# Substitutions in an antibody Fv against Grainyhead-like protein 3

The target is Grainyhead-like protein 3 from Percomorphaceae, possibly a single domain of it: MKRLYPDREQVSSAPSKHARREDPQRVLLYVRTHTEEVFDALMLSAPTLSGLRDAVSEKYGLQKDTIGKIYKKCKRGIFIHMDDNIIQHYTNQAAFLIEMSEVSNGQFQVTLIEV

The starting Fv, numbered sequentially along each of VH and VL, is: VH: EVQLVQSGAEVKKPGASVKVSCKASGYTFTDHYMYWVRQAPGQGLEWIGEIYPEDRDTNFNEKFKSRATLTVDTSTSTAYLELSSLRSEDTAVYYCARGPQWGYWGQGTLVTVSS VL: DIQMTQSPSSLSASVGDRVTITCKASQNVKYPVAWFQQKPGKAPKGLIRSTSTLRSGVPSRFSGSGSGTDFTLTISSLQPEDFATYYCQQSNLYTSTFGQGTKVEIK

Co-folded model of the target and the binder:
Amino acid sequence: MKRLYPDREQVSSAPSKHARREDPQRVLLYVRTHTEEVFDALMLSAPTLSGLRDAVSEKYGLQKDTIGKIYKKCKRGIFIHMDDNIIQHYTNQAAFLIEMSEVSNGQFQVTLIEV
Amino acid sequence: EVQLVQSGAEVKKPGASVKVSCKASGYTFTDHYMYWVRQAPGQGLEWIGEIYPEDRDTNFNEKFKSRATLTVDTSTSTAYLELSSLRSEDTAVYYCARGPQWGYWGQGTLVTVSS
Amino acid sequence: DIQMTQSPSSLSASVGDRVTITCKASQNVKYPVAWFQQKPGKAPKGLIRSTSTLRSGVPSRFSGSGSGTDFTLTISSLQPEDFATYYCQQSNLYTSTFGQGTKVEIK
């Protein structure tokens, strides 16, 4: 979680010296649902949670505001919140089983399950 | 019960700024998009923009992008719309609304811009 | 940007009439359409989500349908409390667009 700041911006801190001027490499993931045998490419426009949400929304036709938080399910069955740091770690084209379950009227839980 | 309670009516002169608040209750504030819409007298609904409180990512109607700022304060579960360089045509009722799919609306805030 | 054009802009009907409002998108809509009711002096109220799903508490006389560019809201038997303005709405990844509204007046 970010540090406490009034009237939050994700300024979090001093000017970002670590920000690169280079375009970040797009993240390519491979996903399939339980009913599919073949994985599809899921191309994220940015290595961020927002980029992942947008890609899932576009691929599966879910309005992005029906996607709550996105989870990763590890092989031990533990759920982890997806965030920017985890997504940036996937530069090697990771593959997932994706689950999209309606948890209430119009709200979906999206989980990426390690394969 | 989900509630969105907006700040009171405002009267402004041309060139000023206005900041409208939307205090949310009855749900986890960071789980849902917050939308801002306005309605000029006798006119239809016009989308201004949106913010996702978890990561503060924003999208704007291009018409407002240079003058509108959307912020949130997660400690008070409150969203804000600031609109600068006001003109008489900015006279409208301003609404906040919450996802998914715009299911919950604030009561509206009348902003009147007159000399 | 996708533009949403409603027809008609206004209509008058009698209690008990079947009312159909159409909403035409300027291009195919990938995401579901929503419908809203607004009474004078009040905030809009959601009626239909996901093109055809009634929101909780909405009377069954309301229904929604459509795909691609053509969407409809139907009131099967108009009631006095249905006097209002109705809006369709689509949202894509980055923008949301409302139709211009359809005012329904009771004769």

All structures and binding outcomes here are predictions, with no experimental measurements behind them.

## Round 1

Glycine goes in place of VH Arg56, glutamate in place of VH Gln101 and alanine in place of VH Gly103. Only Gln101 has steady contacts, with target Gln63 and, through a backbone hydrogen bond, Asp65. As a result of these substitutions, predicted affinity decreases sharply. No reliable pose emerges, so the cause cannot be located.

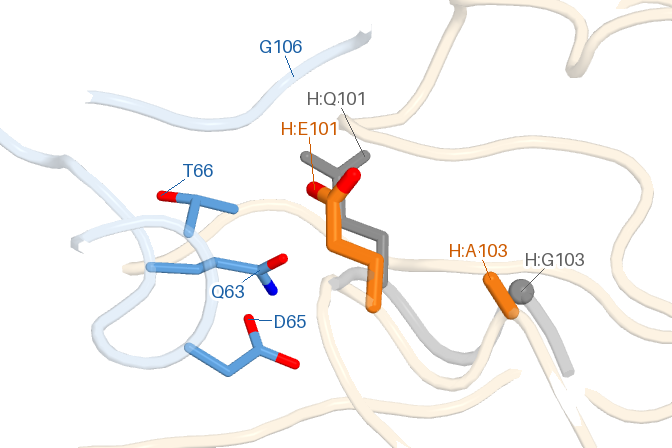
VH Glu101 and Ala103 near target Gln63 and Asp65, with old side chains gray, new ones orange and target residues blue. The close-ups each come from a single predicted structure, whose polar contacts are dashed; the discussion ignores those that don't recur across predictions.

## Round 2

This round puts phenylalanine in place of VH Tyr35, glycine in place of VL Ser91 and glutamate in place of VL Leu93. Tyr35 hydrogen-bonds to target Asp65, Ser91 grazes Gln63, and Leu93 rests against Asp54 and Glu58. The combination is strongly unfavorable for predicted binding. The pose is unresolved, but losing Tyr35's hydroxyl and bringing a carboxylate toward two acids are both plausible costs.

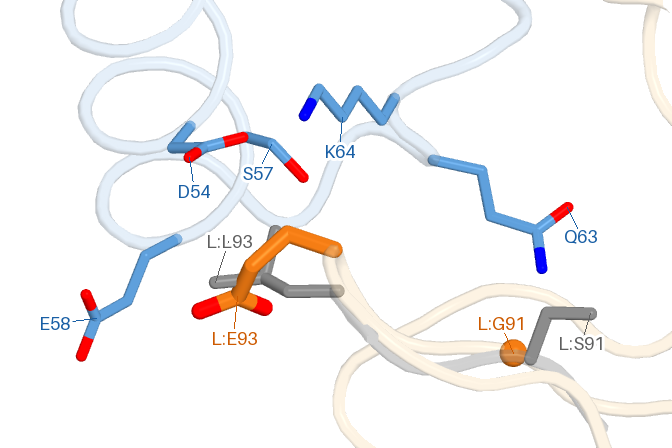
VL Glu93 and Gly91 with target Asp54, Glu58 and Gln63.

## Round 3

Phenylalanine stands in place of VL Ser91, which only brushes target Gln63. Under this substitution, the modelled interface becomes neither clearly stronger nor weaker. The ring lies against Gln63 and Asp65, a backbone hydrogen bond to Gln63 forms, and the pose shifts. There seems to be room for bulk, but the starting design remains the best so far.

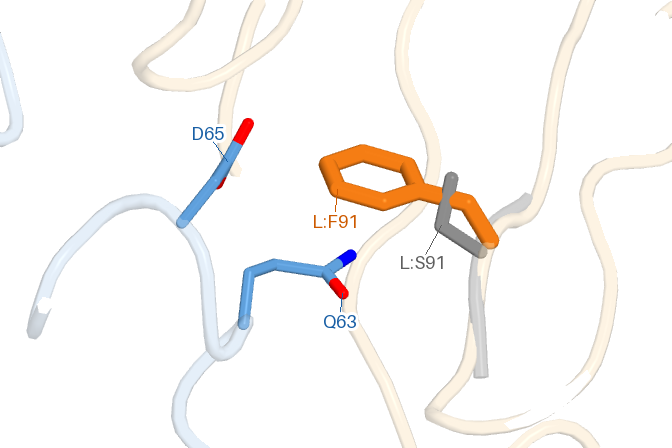
Phenylalanine in place of VL Ser91, beside target Gln63 and Asp65.

## Round 4

VL takes glycine in place of Arg49, isoleucine in place of Leu93 and tryptophan in place of Tyr94. Framework residue Arg49 forms a salt bridge with target Glu102, Leu93 contacts helical Asp54 and Glu58, and Tyr94 just reaches Asp54. Should the binder carry all three, its affinity is expected to fall steeply. No dependable pose results. Reshaping two adjacent CDR-L3 side chains may spoil the fit against the helix.

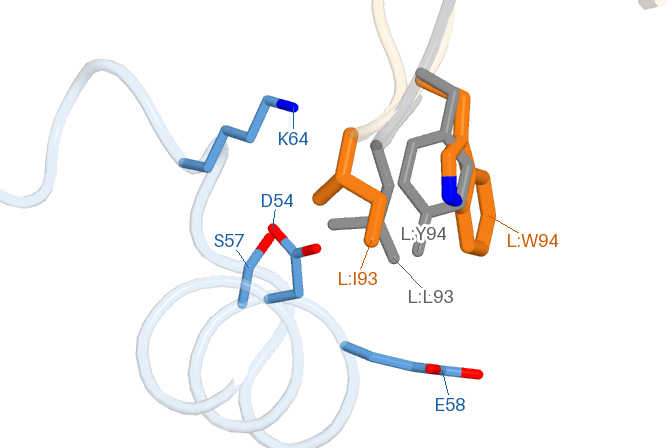
VL Ile93 and Trp94 with target Asp54, Glu58 and Lys64.

## Round 5

Phenylalanine goes in place of VH Tyr52, and tryptophan in place of both VH Asp55 and VL Arg49. Tyr52 leans on target Arg53, while Asp55 and Arg49 form salt bridges with Arg53 and Glu102, respectively. As a result, computed affinity decreases. Phe52 hardly reaches Arg53, Trp55 covers Leu49 and Arg53, and Trp49 meets Gly106. The new packing apparently fails to repay the lost charge pairs.

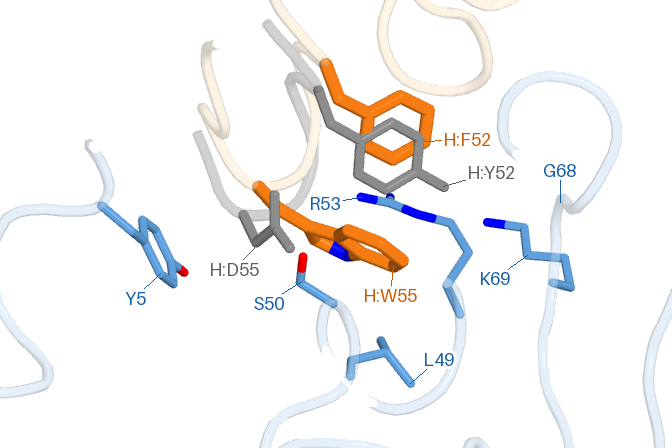
VH Trp55 and Phe52 near target Leu49 and Arg53.

## Round 6

VH receives glycine in place of Arg56 and alanine in place of both Pro100 and Gly103. Only Pro100 sits steadily on the target, against Asp65, Thr66 and Gly106. This set is highly unfavorable for predicted binding, and the model cannot place the binder with confidence. Proline and glycine may set the shape of CDR-H3, though the two substitutions shared with round 1 could suffice.

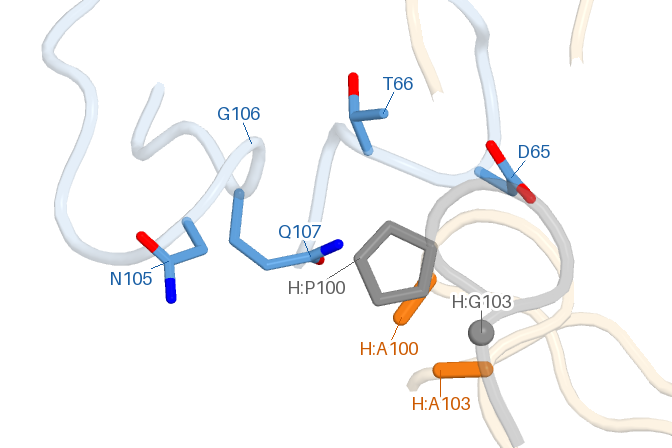
VH Ala100 and Ala103 with target Asp65, Thr66 and Gly106.

## Round 7

Threonine comes in place of VH Tyr35, asparagine in place of VH Pro100 and histidine in place of VL Tyr31. The first two contact target Asp65, and Tyr31 spans Ser57 and Gly61 through Gln63. Under these substitutions, the interface is predicted to become much weaker. No trustworthy pose remains, perhaps because three supports for one target loop change at once.

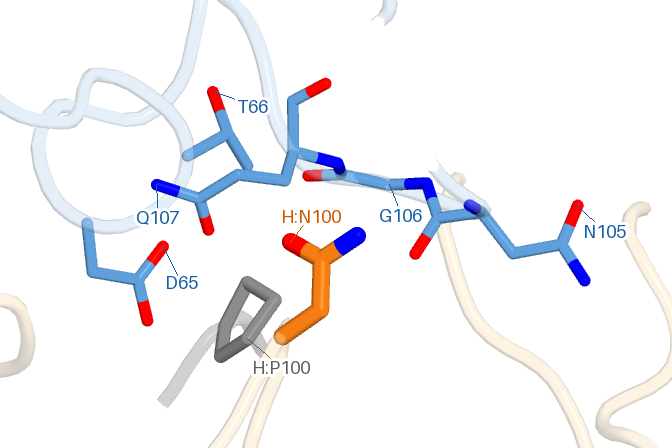
Asparagine in place of VH Pro100, near target Asp65, Thr66 and Gly106.

## Round 8

Histidine goes in place of VL Pro32, a CDR-L1 residue that nestles against target Gln63 and makes a backbone hydrogen bond with it. Should the binder carry this histidine, its predicted affinity will fall markedly. This substitution alone leaves the pose undetermined. The larger ring may crowd Gln63, or CDR-L1 may need proline's rigidity.

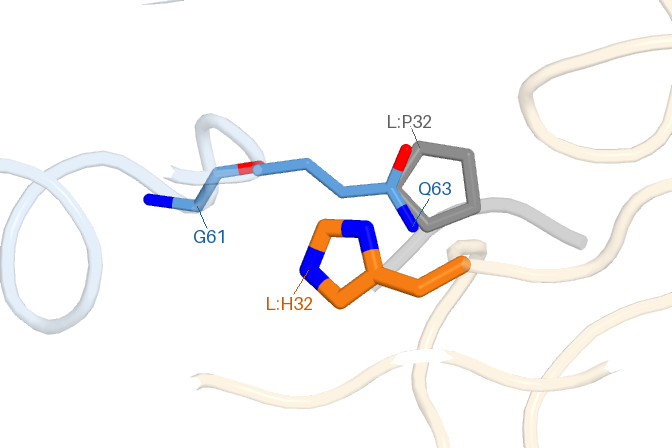
Histidine in place of VL Pro32, beside target Gly61 and Gln63.

## Round 9

VH takes tryptophan in place of Tyr33, leucine in place of Tyr52 and aspartate in place of Arg56. Tyr33 lies on target Lys64 and Asp65, Tyr52 lies on Arg53, and Arg56 has no stable partner. As a result of these substitutions, predicted affinity increases, and all three carry forward.

Trp33 keeps the packing and adds hydrogen bonds to the backbone of target Lys64 and Ile67. Leu52 settles on Gly68, while Asp56 stays unengaged. VH Asp57 takes over a salt bridge to Lys64 from VH Glu50. A broad indole with a hydrogen-bond donor plausibly suits this loop, but its share of the gain is not isolated.

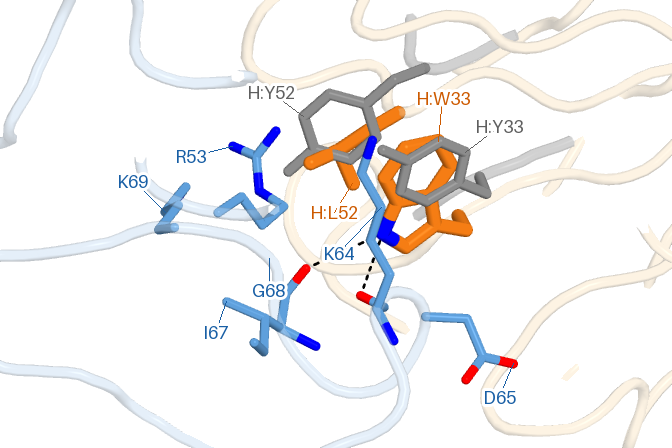
VH Trp33 and Leu52 with target Lys64, Asp65, Ile67 and Gly68.

## Round 10

Tryptophan stands in place of VH Thr30, which hydrogen-bonds to target Lys69 in the best design so far. The substitution is very unfavorable for modelled binding. Trp30 finds no lasting partner, the pose shifts, and VH Glu54 and Asp55 lose their packing on Lys69 and Leu49. Bulk here probably disturbs the neighboring contacts.

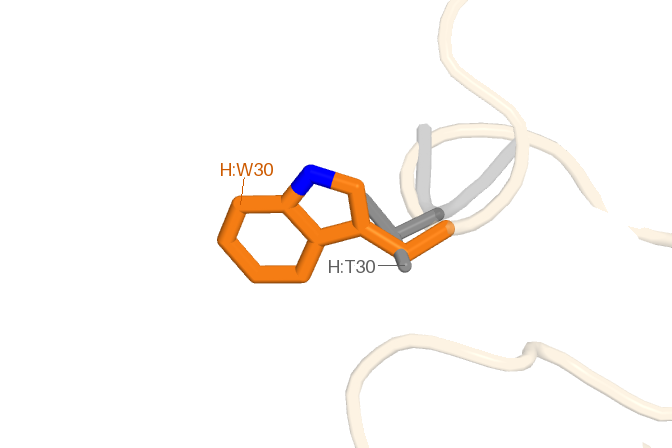
Tryptophan in place of VH Thr30, with no target residue close enough to draw.

## Round 11

Tyrosine goes in place of VH Trp102, asparagine in place of VL Arg49 and glutamine in place of VL Arg55. Trp102 skims target Asp65, Arg49 now only grazes Glu102, Asn105 and Gly106, and Arg55 has no steady contact. Under these substitutions, the computed interface becomes stronger, and all three are kept.

Only Asn49 touches the target, lightly, at Asn105. The pose shifts, bringing VH Gln101 onto Gly106 and VL Leu93 onto Gly61, but also VH Glu50 close to the like-charged Asp65. The contacts offer no clear explanation for the gain.

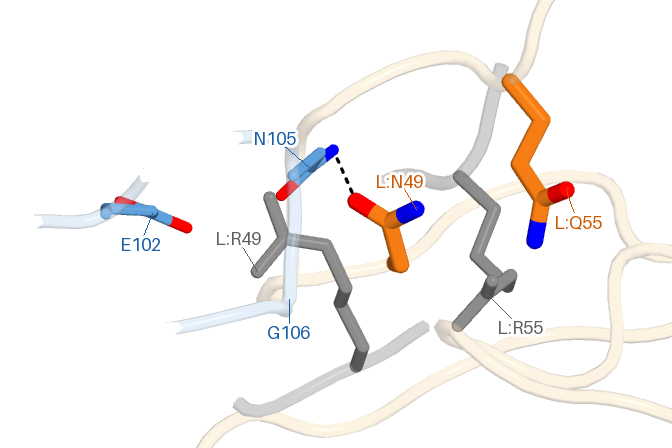
VL Asn49 and Gln55 with target Glu102, Asn105 and Gly106.

## Round 12

Asparagine comes in place of VL Tyr94, which now hydrogen-bonds to target Glu58 and lies against Glu58 and Lys64. Should the binder carry it, affinity is expected to fall. Asn94 holds no contact, and the pose moves. Asparagine is probably too short to replace either the ring's packing or the hydroxyl's reach.

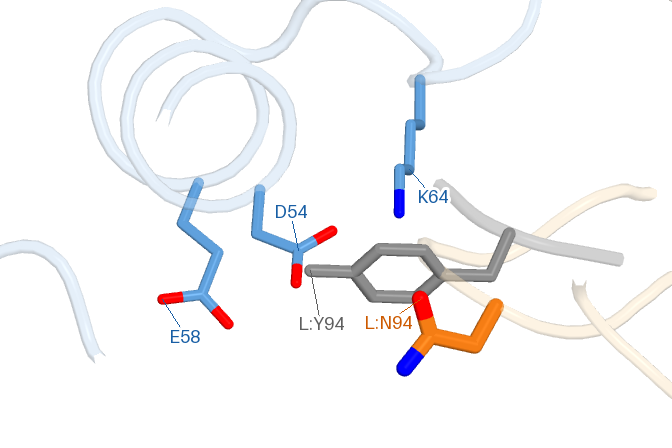
Asparagine in place of VL Tyr94, near target Glu58 and Lys64.

## Round 13

Tyrosine goes in place of VH Glu50, whose carboxylate sits against that of target Asp65. As a result of this substitution, predicted affinity increases, giving a new best design so far. Tyr50 still contacts Asp65, and relief of charge repulsion is the likely benefit. VH Trp33 gains a hydrogen bond to the Asp65 backbone, and VH Glu54 pairs with Lys69 as VH Thr30 lets go of it.

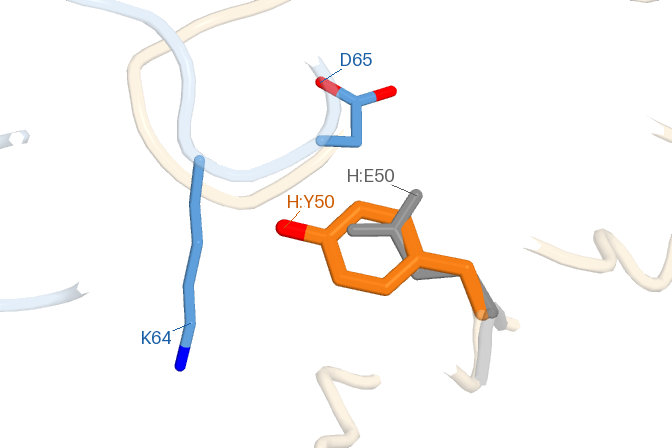
Tyrosine in place of VH Glu50, beside target Lys64 and Asp65.

## Round 14

VH takes tyrosine in place of Trp33 and glutamate in place of both Tyr50 and Leu52. These three cover target Lys64, Asp65, Ile67 and Gly68. The combination is severely unfavorable for predicted binding and yields no credible pose. Two earlier substitutions are undone, but the starting design docks with Tyr33 and Glu50, so the added charge at 52 may contribute too.

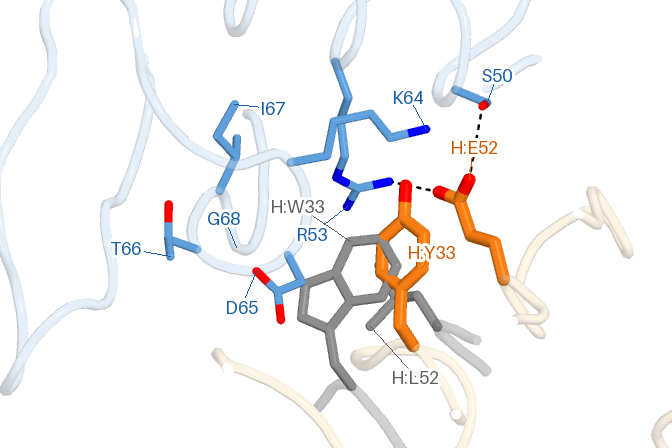
VH Tyr33 and Glu52 with target Lys64, Asp65, Ile67 and Gly68.

## Round 15

Arginine stands in place of VH Asp31, the salt-bridge partner of target Lys69. Under this charge reversal, the modelled interface becomes weaker. The binder adopts a different pose, with Arg31 engaging target His81 and Asp83. Lys69 presumably repels the arginine, and the alternative site does not compensate.

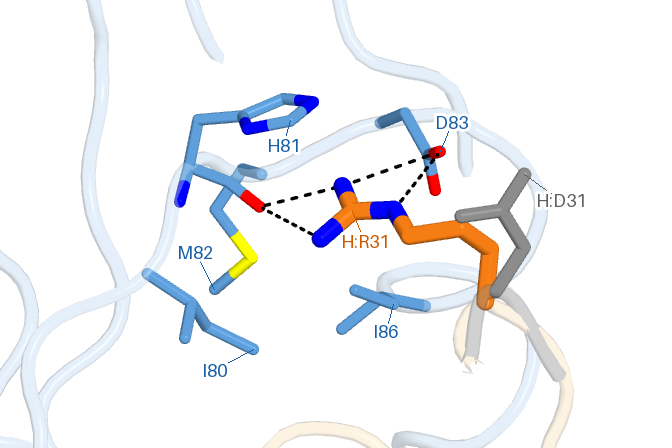
Arginine in place of VH Asp31, near target His81 and Asp83.

## Round 16

Aspartate goes in place of VL Asn92, which makes a backbone hydrogen bond with target Gln63. Should the binder carry it, predicted affinity will hold roughly steady. The bond persists, as suits a contact that depends little on the side chain. The substitution is not kept.

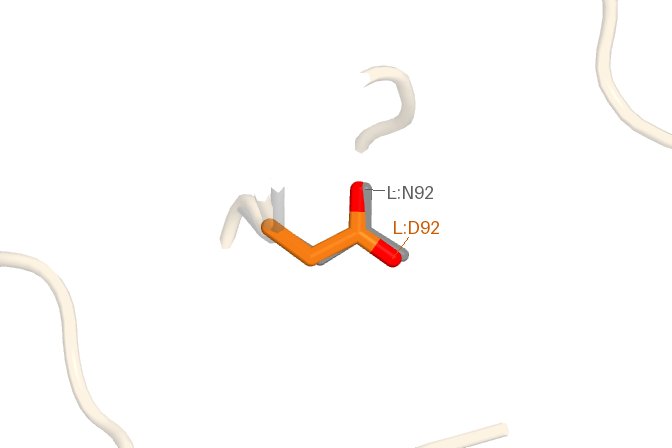
Aspartate in place of VL Asn92, with no target residue drawn.

## Round 17

Glutamate comes in place of VH Gln101, which now hydrogen-bonds to target Asn105 and rests on Asn105 and Gly106. As a result, computed affinity essentially holds. Glu101 keeps those contacts and adds a hydrogen bond to the Gly106 backbone, yet earns no place in the design. Its tolerance here suggests that round 1's loss comes from the accompanying substitutions or from that design's different surroundings.

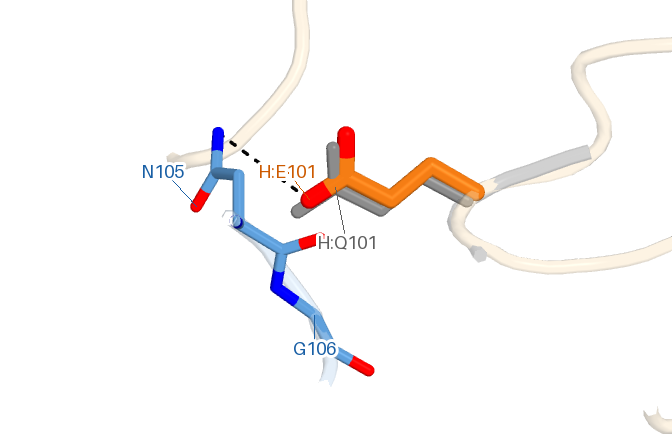
Glutamate in place of VH Gln101, beside target Asn105 and Gly106.

## What the target asks of a binder

The best design overall comes from round 13 and is predicted, with a confident interface, to bind far better than the start. It carries VH Trp33, Tyr50, Leu52, Asp56 and Tyr102, with VL Asn49 and Gln55: VH: EVQLVQSGAEVKKPGASVKVSCKASGYTFTDHWMYWVRQAPGQGLEWIGYILPEDDDTNFNEKFKSRATLTVDTSTSTAYLELSSLRSEDTAVYYCARGPQYGYWGQGTLVTVSS VL: DIQMTQSPSSLSASVGDRVTITCKASQNVKYPVAWFQQKPGKAPKGLINSTSTLQSGVPSRFSGSGSGTDFTLTISSLQPEDFATYYCQQSNLYTSTFGQGTKVEIK

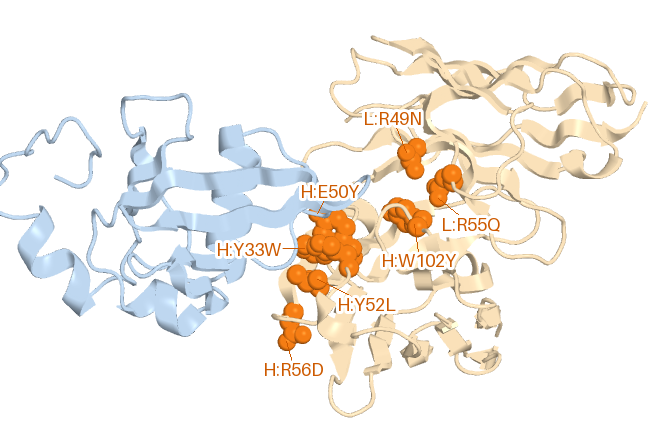
The final complex, with the target pale blue, the binder pale orange and side chains that differ from the start as orange spheres.

The target loop from Gly61 to Lys69 carries much of the interface. Around its Asp65, the predictions favor neutral aromatics able to donate hydrogen bonds: VH Trp33, Tyr35 and Tyr50, with Leu52 over nearby Gly68. Of these, only Tyr50's benefit is isolated. The target's basic Arg53, Lys64 and Lys69 are met by acids at VH 31, 54, 55 and 57.

On VL, the predictions favor keeping Tyr31 and Pro32 near target Gln63, and Leu93 and the long, hydroxyl-bearing Tyr94 against Glu58. Target Asn105 takes polar partners in VH Gln101 and VL Asn49 and Ser50, while VH Pro100 covers Gly106. VL 91, VL 92 and VH 101 each tolerate a substitution without clear gain.

The predictions argue against an acid at VH 50, arginine at VH 31, tryptophan at VH 30, histidine at VL 32 and a short side chain at VL 94.